Biochemist: The target is a bacterial RelE/ParE family toxin from a type II toxin-antitoxin system.

Target sequence: MFSIEYYNEAVQRDILALPAPLLARYAGLTRRMTIDGPNLAEPHTKAFGDGLFELRLKATNGIARVFYCTLVGRRIVMLHGSVKKTQTTPVRHRRLAEIRMRNVKKC

Starting nanobody: QVQLVESGGGLVQPGGSLRLSCAASRSLFSLYLIGWYRQAPGKERESVASHPGDGPPDYADSVKGRFTISRDNAKNTVYLQMNSLKPEDTAVYYCTTWDLTSFKDSWGQGTQVTVSS

This is the structural model for those sequences.
Amino acid sequence: MFSIEYYNEAVQRDILALPAPLLARYAGLTRRMTIDGPNLAEPHTKAFGDGLFELRLKATNGIARVFYCTLVGRRIVMLHGSVKKTQTTPVRHRRLAEIRMRNVKKC
Amino acid sequence: QVQLVESGGGLVQPGGSLRLSCAASRSLFSLYLIGWYRQAPGKERESVASHPGDGPPDYADSVKGRFTISRDNAKNTVYLQMNSLKPEDTAVYYCTTWDLTSFKDSWGQGTQVTVSS
């Protein structure tokens, strides 16, 4: 089984502040990730390479994206979540996730 | 990790009713896929009812129309109202949830329900 953790308390707080319908999707998908692994495939996840992934949350009230990465030992770290106002993810959100991924991999 | 405590089990005659309670040590707003499982002697643990938090509950076919799951967010408590009980409903009933703070399933210790004349 895979374990999941948050990068820090701020990431946890930001993600868990998402609206309830999006959090319901997040709950179902994160539970599947612990069993099936970090890559749930399109349309649920997108792989960027180097172990960086994006979880795509869709509900009637909007869309959110949660970036995460994989570490050795079947570990998943949630790096950044945001509510999407457009169909494309702004470059700044992906860049922040990449910085955080490098930080967790240094350890 | 959230603590879950079940109560309300007991001995009841066929056709009777029981209301199970599941008290959570933390706000239900951070607890998802909260529901009830049961395990009868010599059988596998099975899902009975689940409440996703923002949509309709889901029920096993064997209990539809007889059981109702509900929640009271102010009391951090989820209920299972069991009506028209049958001997086949005899089992240990467990409350469970997926905790989004720890990413673990939490289980209560269970409460025994016995339907017998």

Structural biologist: Every structure and binding effect here is a computational prediction, not a laboratory measurement.

Biochemist: Numbering sequentially along each chain, the nanobody's Y32, in CDR1, rests against target L23, A24 and A27. Which binds more strongly, Y32->R or the starting design, our reference?

Structural biologist: The reference, by prediction. Arginine reaches the same residues, but its charge probably suits that nonpolar patch poorly.

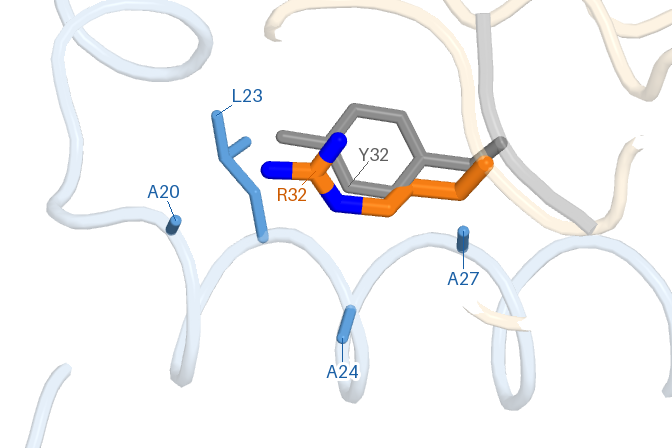
Y32->R beside target A20, L23, A24 and A27, with the old side chain gray, the new orange and the target's residues blue. Only one of the repeated predictions is pictured each time, with dashes for its possible hydrogen bonds; some don't hold up in repeat predictions, and the text doesn't count them.

Biochemist: Binder D105, in CDR3, forms a salt bridge with target R31. Is D105->T an improvement or a regression?

Structural biologist: Neither; it is predicted to perform on par, so the reference stays. Threonine only grazes that arginine, suggesting the salt bridge contributes little.

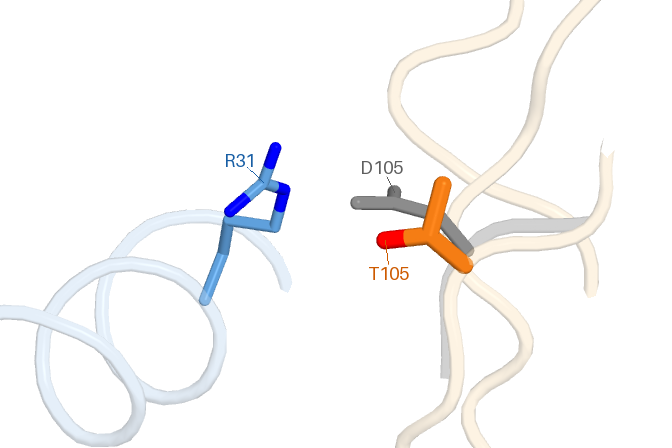
D105->T beside target R31.

Biochemist: Binder W98, in CDR3, lies against target A27, T30, R31 and T34, hydrogen bonding to T30 and the A27 backbone. Should I expect W98->F to boost binding?

Structural biologist: No, expect a steep decline. The mutant has no reliable pose. Phenylalanine is smaller and lacks tryptophan's ring NH, so both packing and hydrogen bonding probably suffer.

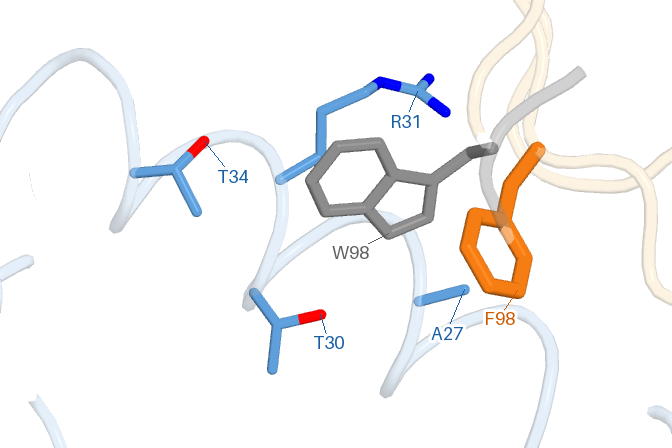
W98->F with target A27, T30, R31 and T34.

Biochemist: Binder L100, also in CDR3, contacts target L16, Y26 and A27, and its backbone hydrogen bonds to target Y6. Does L100->R raise binding?

Structural biologist: It doesn't; predicted binding falls sharply. Arginine merely brushes target L16 and L23, and the nanobody shifts. Binder L33 and Y37 gain contacts around target R31, but W98 loses its hold on target T30 and R31. This greasy site seems to reject a long, charged side chain.

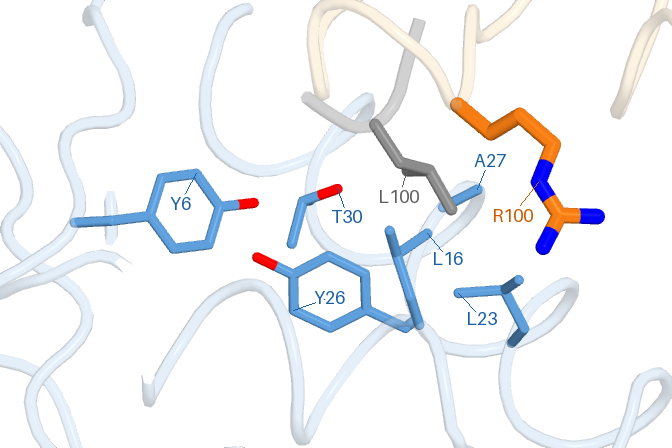
L100->R with target Y6, L16, L23, Y26, A27 and T30.

Biochemist: Would L100->N, at that same site, be a step backward?

Structural biologist: Yes, predicted binding worsens greatly, and no trustworthy pose emerges. Asparagine is near leucine's size but polar, so the site likely needs hydrophobic character.

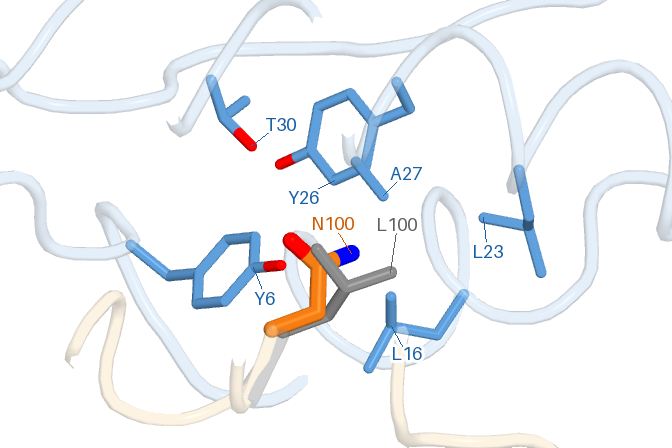
L100->N laid onto the reference pose, with target Y6, L16, L23, Y26, A27 and T30.

Biochemist: Back to binder W98, which packs and hydrogen bonds along the target helix. How does W98->L rank against the reference?

Structural biologist: The reference is predicted to bind far more strongly, and the mutant's placement is uncertain. As with phenylalanine, hydrophobicity alone apparently cannot replace a broad ring that also donates a hydrogen bond.

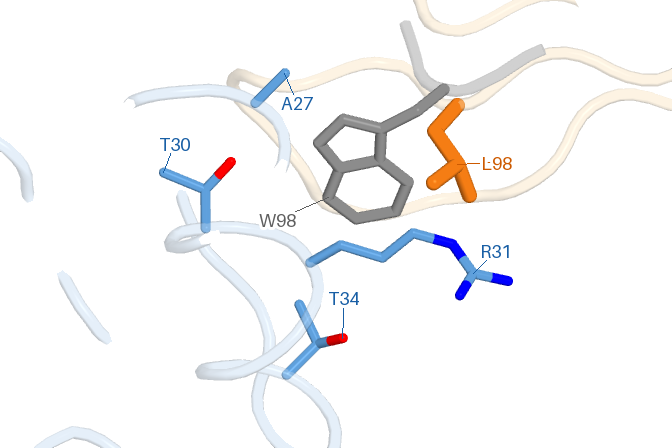
W98->L laid onto the reference pose, with target A27, T30, R31 and T34.

Biochemist: Binder P52, in CDR2, only skims target A24. Is P52->L an improvement or a regression?

Structural biologist: A predicted improvement, and it becomes the reference. Leucine settles against target L23 and A24, plausibly covering that nonpolar patch better. Elsewhere in the binder, Y32 loses its contacts, L100 gains target L23, and T96 and the T97 backbone hydrogen bond to target R31.

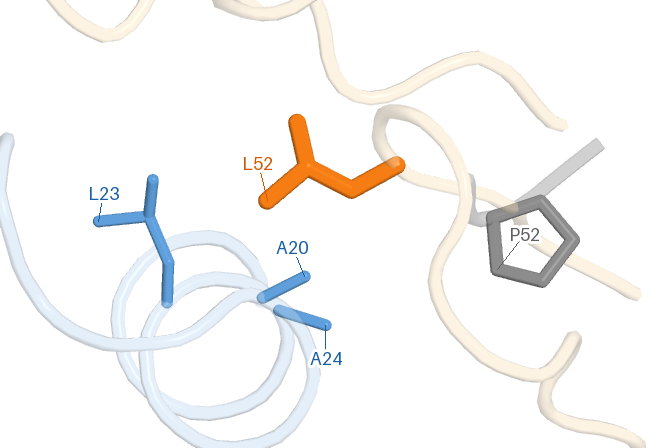
P52->L with target A20, L23 and A24.

Biochemist: Binder L100 now touches target L16, L23, Y26 and A27, keeping its backbone bond to Y6. Should I expect a boost from L100->G?

Structural biologist: No, expect a large decline, with no dependable pose. Glycine could still make the backbone bond, but it presumably leaves the hydrophobic site empty and loosens the loop.

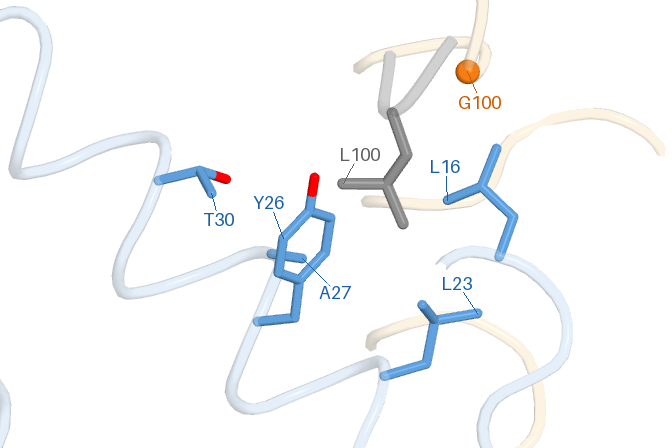
L100->G laid onto the reference pose, with target L16, L23, Y26, A27 and T30.

Biochemist: Binder D58, in CDR2, has no lasting contact with the target. Does D58->Q raise binding?

Structural biologist: It doesn't; predicted binding is flat, and the reference stands. Glutamine makes no consistent contact either, so charge here probably matters little.

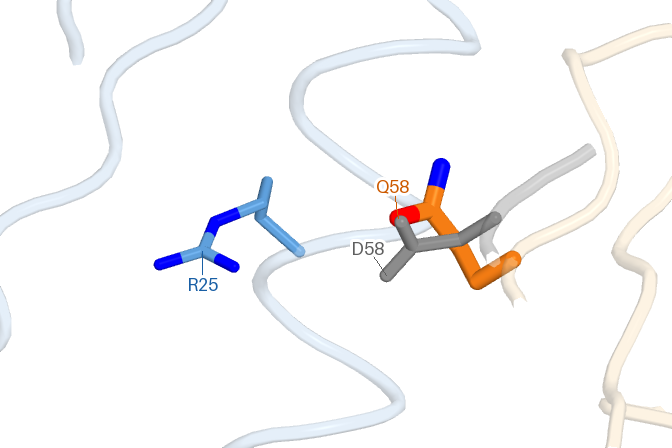
D58->Q with target R25.

Biochemist: Binder D105 still has its salt bridge to target R31. Would D105->L be a step backward?

Structural biologist: No, a predicted step forward, and this mutant is the new reference. Leucine packs against target M1, R31 and I35. Target R31 trades its hydrogen bonds with binder T96 and T97 for ones with framework Y37 and S47, and also contacts binder L33. Since threonine was neutral, the gain likely comes from leucine's longer nonpolar reach rather than simply removing the charge.

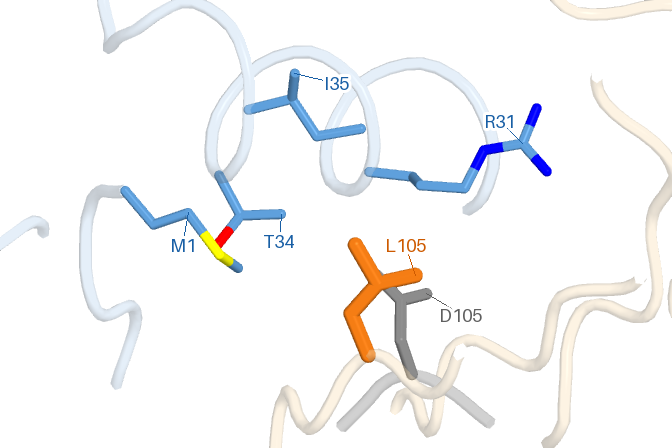
D105->L with target M1, R31, T34 and I35.

Biochemist: Binder L33, in CDR1, sits against target A27 and R31. Which binds more strongly, L33->W or the reference?

Structural biologist: The reference, by a wide predicted margin. Tryptophan keeps only target R31, which loses its packing with binder Y37 and its bond to S47. Binder L52 also leaves target L23. The large ring probably crowds a close fit.

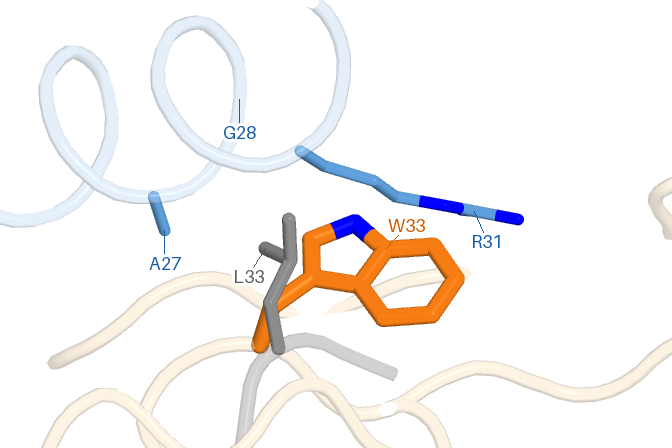
L33->W with target A27, G28 and R31.

Biochemist: Binder L52 covers target L23 and A24. Is L52->W an improvement or a regression?

Structural biologist: A large predicted regression. The pose shifts, and tryptophan lands on target R31, which loses its hydrogen bonds to binder Y37 and S47. Binder Y32 regains target A24. The position seems to want more reach than proline but less bulk than tryptophan.

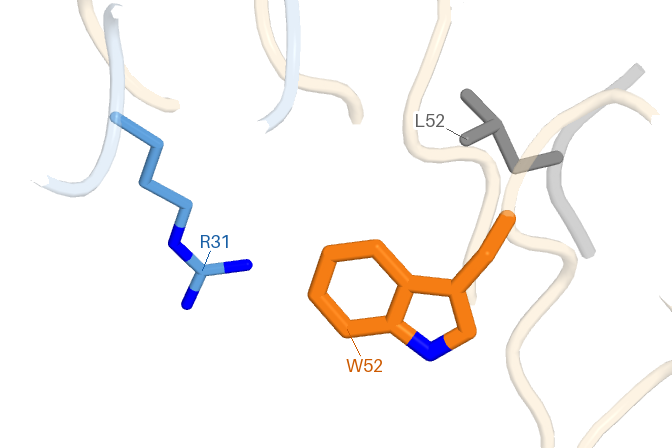
L52->W beside target R31, with the old binder laid onto the new pose.

Biochemist: Binder G55, in CDR2, makes no steady contact with the target. Should I expect G55->A to boost binding?

Structural biologist: Yes, a boost is predicted, and we carry it forward as the reference. The added methyl group meets target A20, likely extending the nonpolar interface. Alanine may also steady the loop.

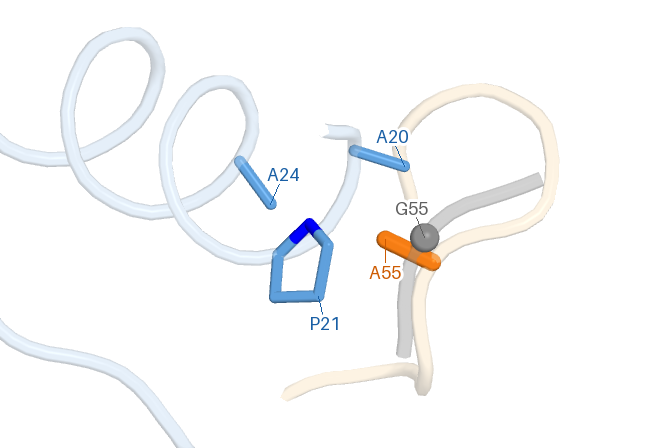
G55->A with target A20, P21 and A24.

Biochemist: Binder L31, in CDR1, lightly touches target L16 and L23. Does L31->A raise binding?

Structural biologist: It doesn't; it lowers predicted binding. Alanine makes no steady contact, and binder L105 loses target I35, although binder F103 gains target Y26. Leucine may support the surrounding packing, but the contacts don't fully explain the loss.

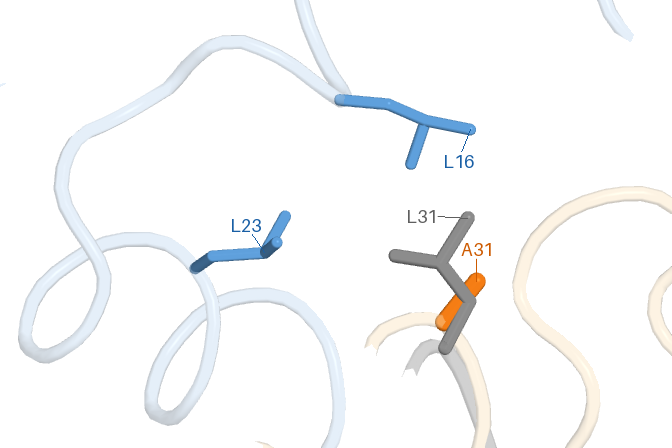
L31->A with target L16 and L23.

Biochemist: Binder S50, in CDR2, just reaches target R31. Would S50->R be a step backward?

Structural biologist: Yes, predicted binding is far worse, with no convincing pose. A bulky positive side chain beside the target's arginine probably brings both crowding and repulsion.

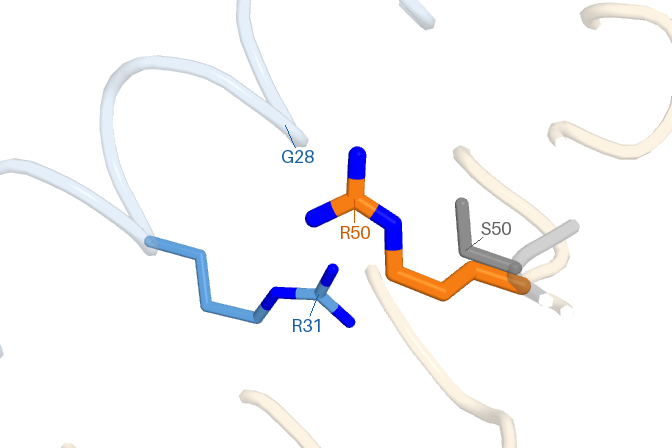
S50->R laid onto the reference pose, with target G28 and R31.

Biochemist: Binder L100 sits among target L16, L23, Y26 and A27, with its backbone bonded to Y6. How does L100->Y rank against the reference?

Structural biologist: The reference is predicted to bind much more strongly; the mutant has no well-defined pose. Tyrosine may be too large and rigid here. Taken with arginine, asparagine and glycine, that points to a site suited to a medium-sized aliphatic side chain.

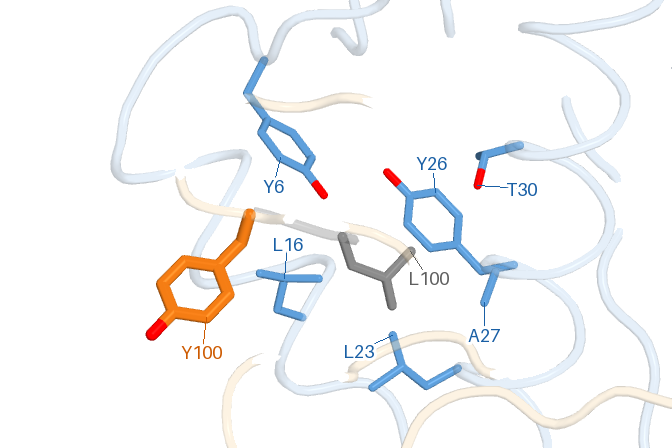
L100->Y laid onto the reference pose, with target Y6, L16, L23, Y26, A27 and T30.

Biochemist: Which design is best overall?

Structural biologist: The one combining P52->L, D105->L and G55->A. It is predicted to bind far better than the start, with a confidently modelled interface.

Final nanobody: QVQLVESGGGLVQPGGSLRLSCAASRSLFSLYLIGWYRQAPGKERESVASHLGDAPPDYADSVKGRFTISRDNAKNTVYLQMNSLKPEDTAVYYCTTWDLTSFKLSWGQGTQVTVSS

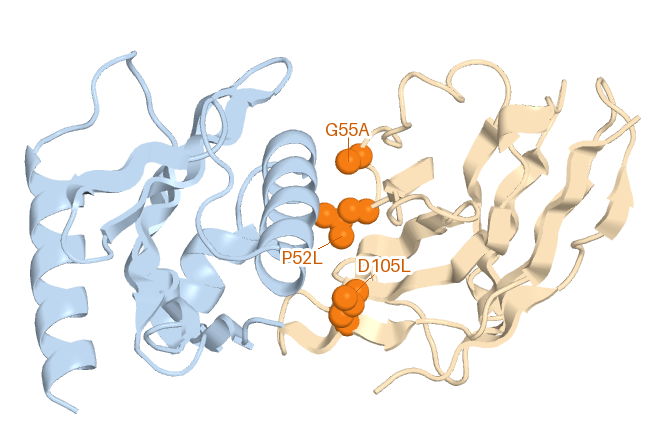
The whole final complex, with the target pale blue, the binder pale orange and side chains that differ from the start as orange spheres.

Biochemist: So what does this target want from a binder?

Structural biologist: The predictions favor well-fitted nonpolar coverage of its helical face, anchored by CDR3. Binder position 98 wants tryptophan, packing around target A27 to T34 and hydrogen bonding there. Position 100 wants leucine among target L16, L23, Y26 and A27, with a backbone bond to Y6. Binder F103 covers the neighboring target strand, I4 to Y6.

Around that core, they favor binder leucines at 52, against target L23 and A24, and at 105, against target R31 and I35, plus alanine at 55, against target A20. Leucines at binder 31 and 33 are worth keeping. Target R31 needs no salt bridge in these models; binder Y37 and S47 supply its hydrogen bonds.

They disfavor arginine at binder 32, 50 and 100, tryptophan at 33 and 52, smaller side chains at 31 and 98, and every replacement tried at 100.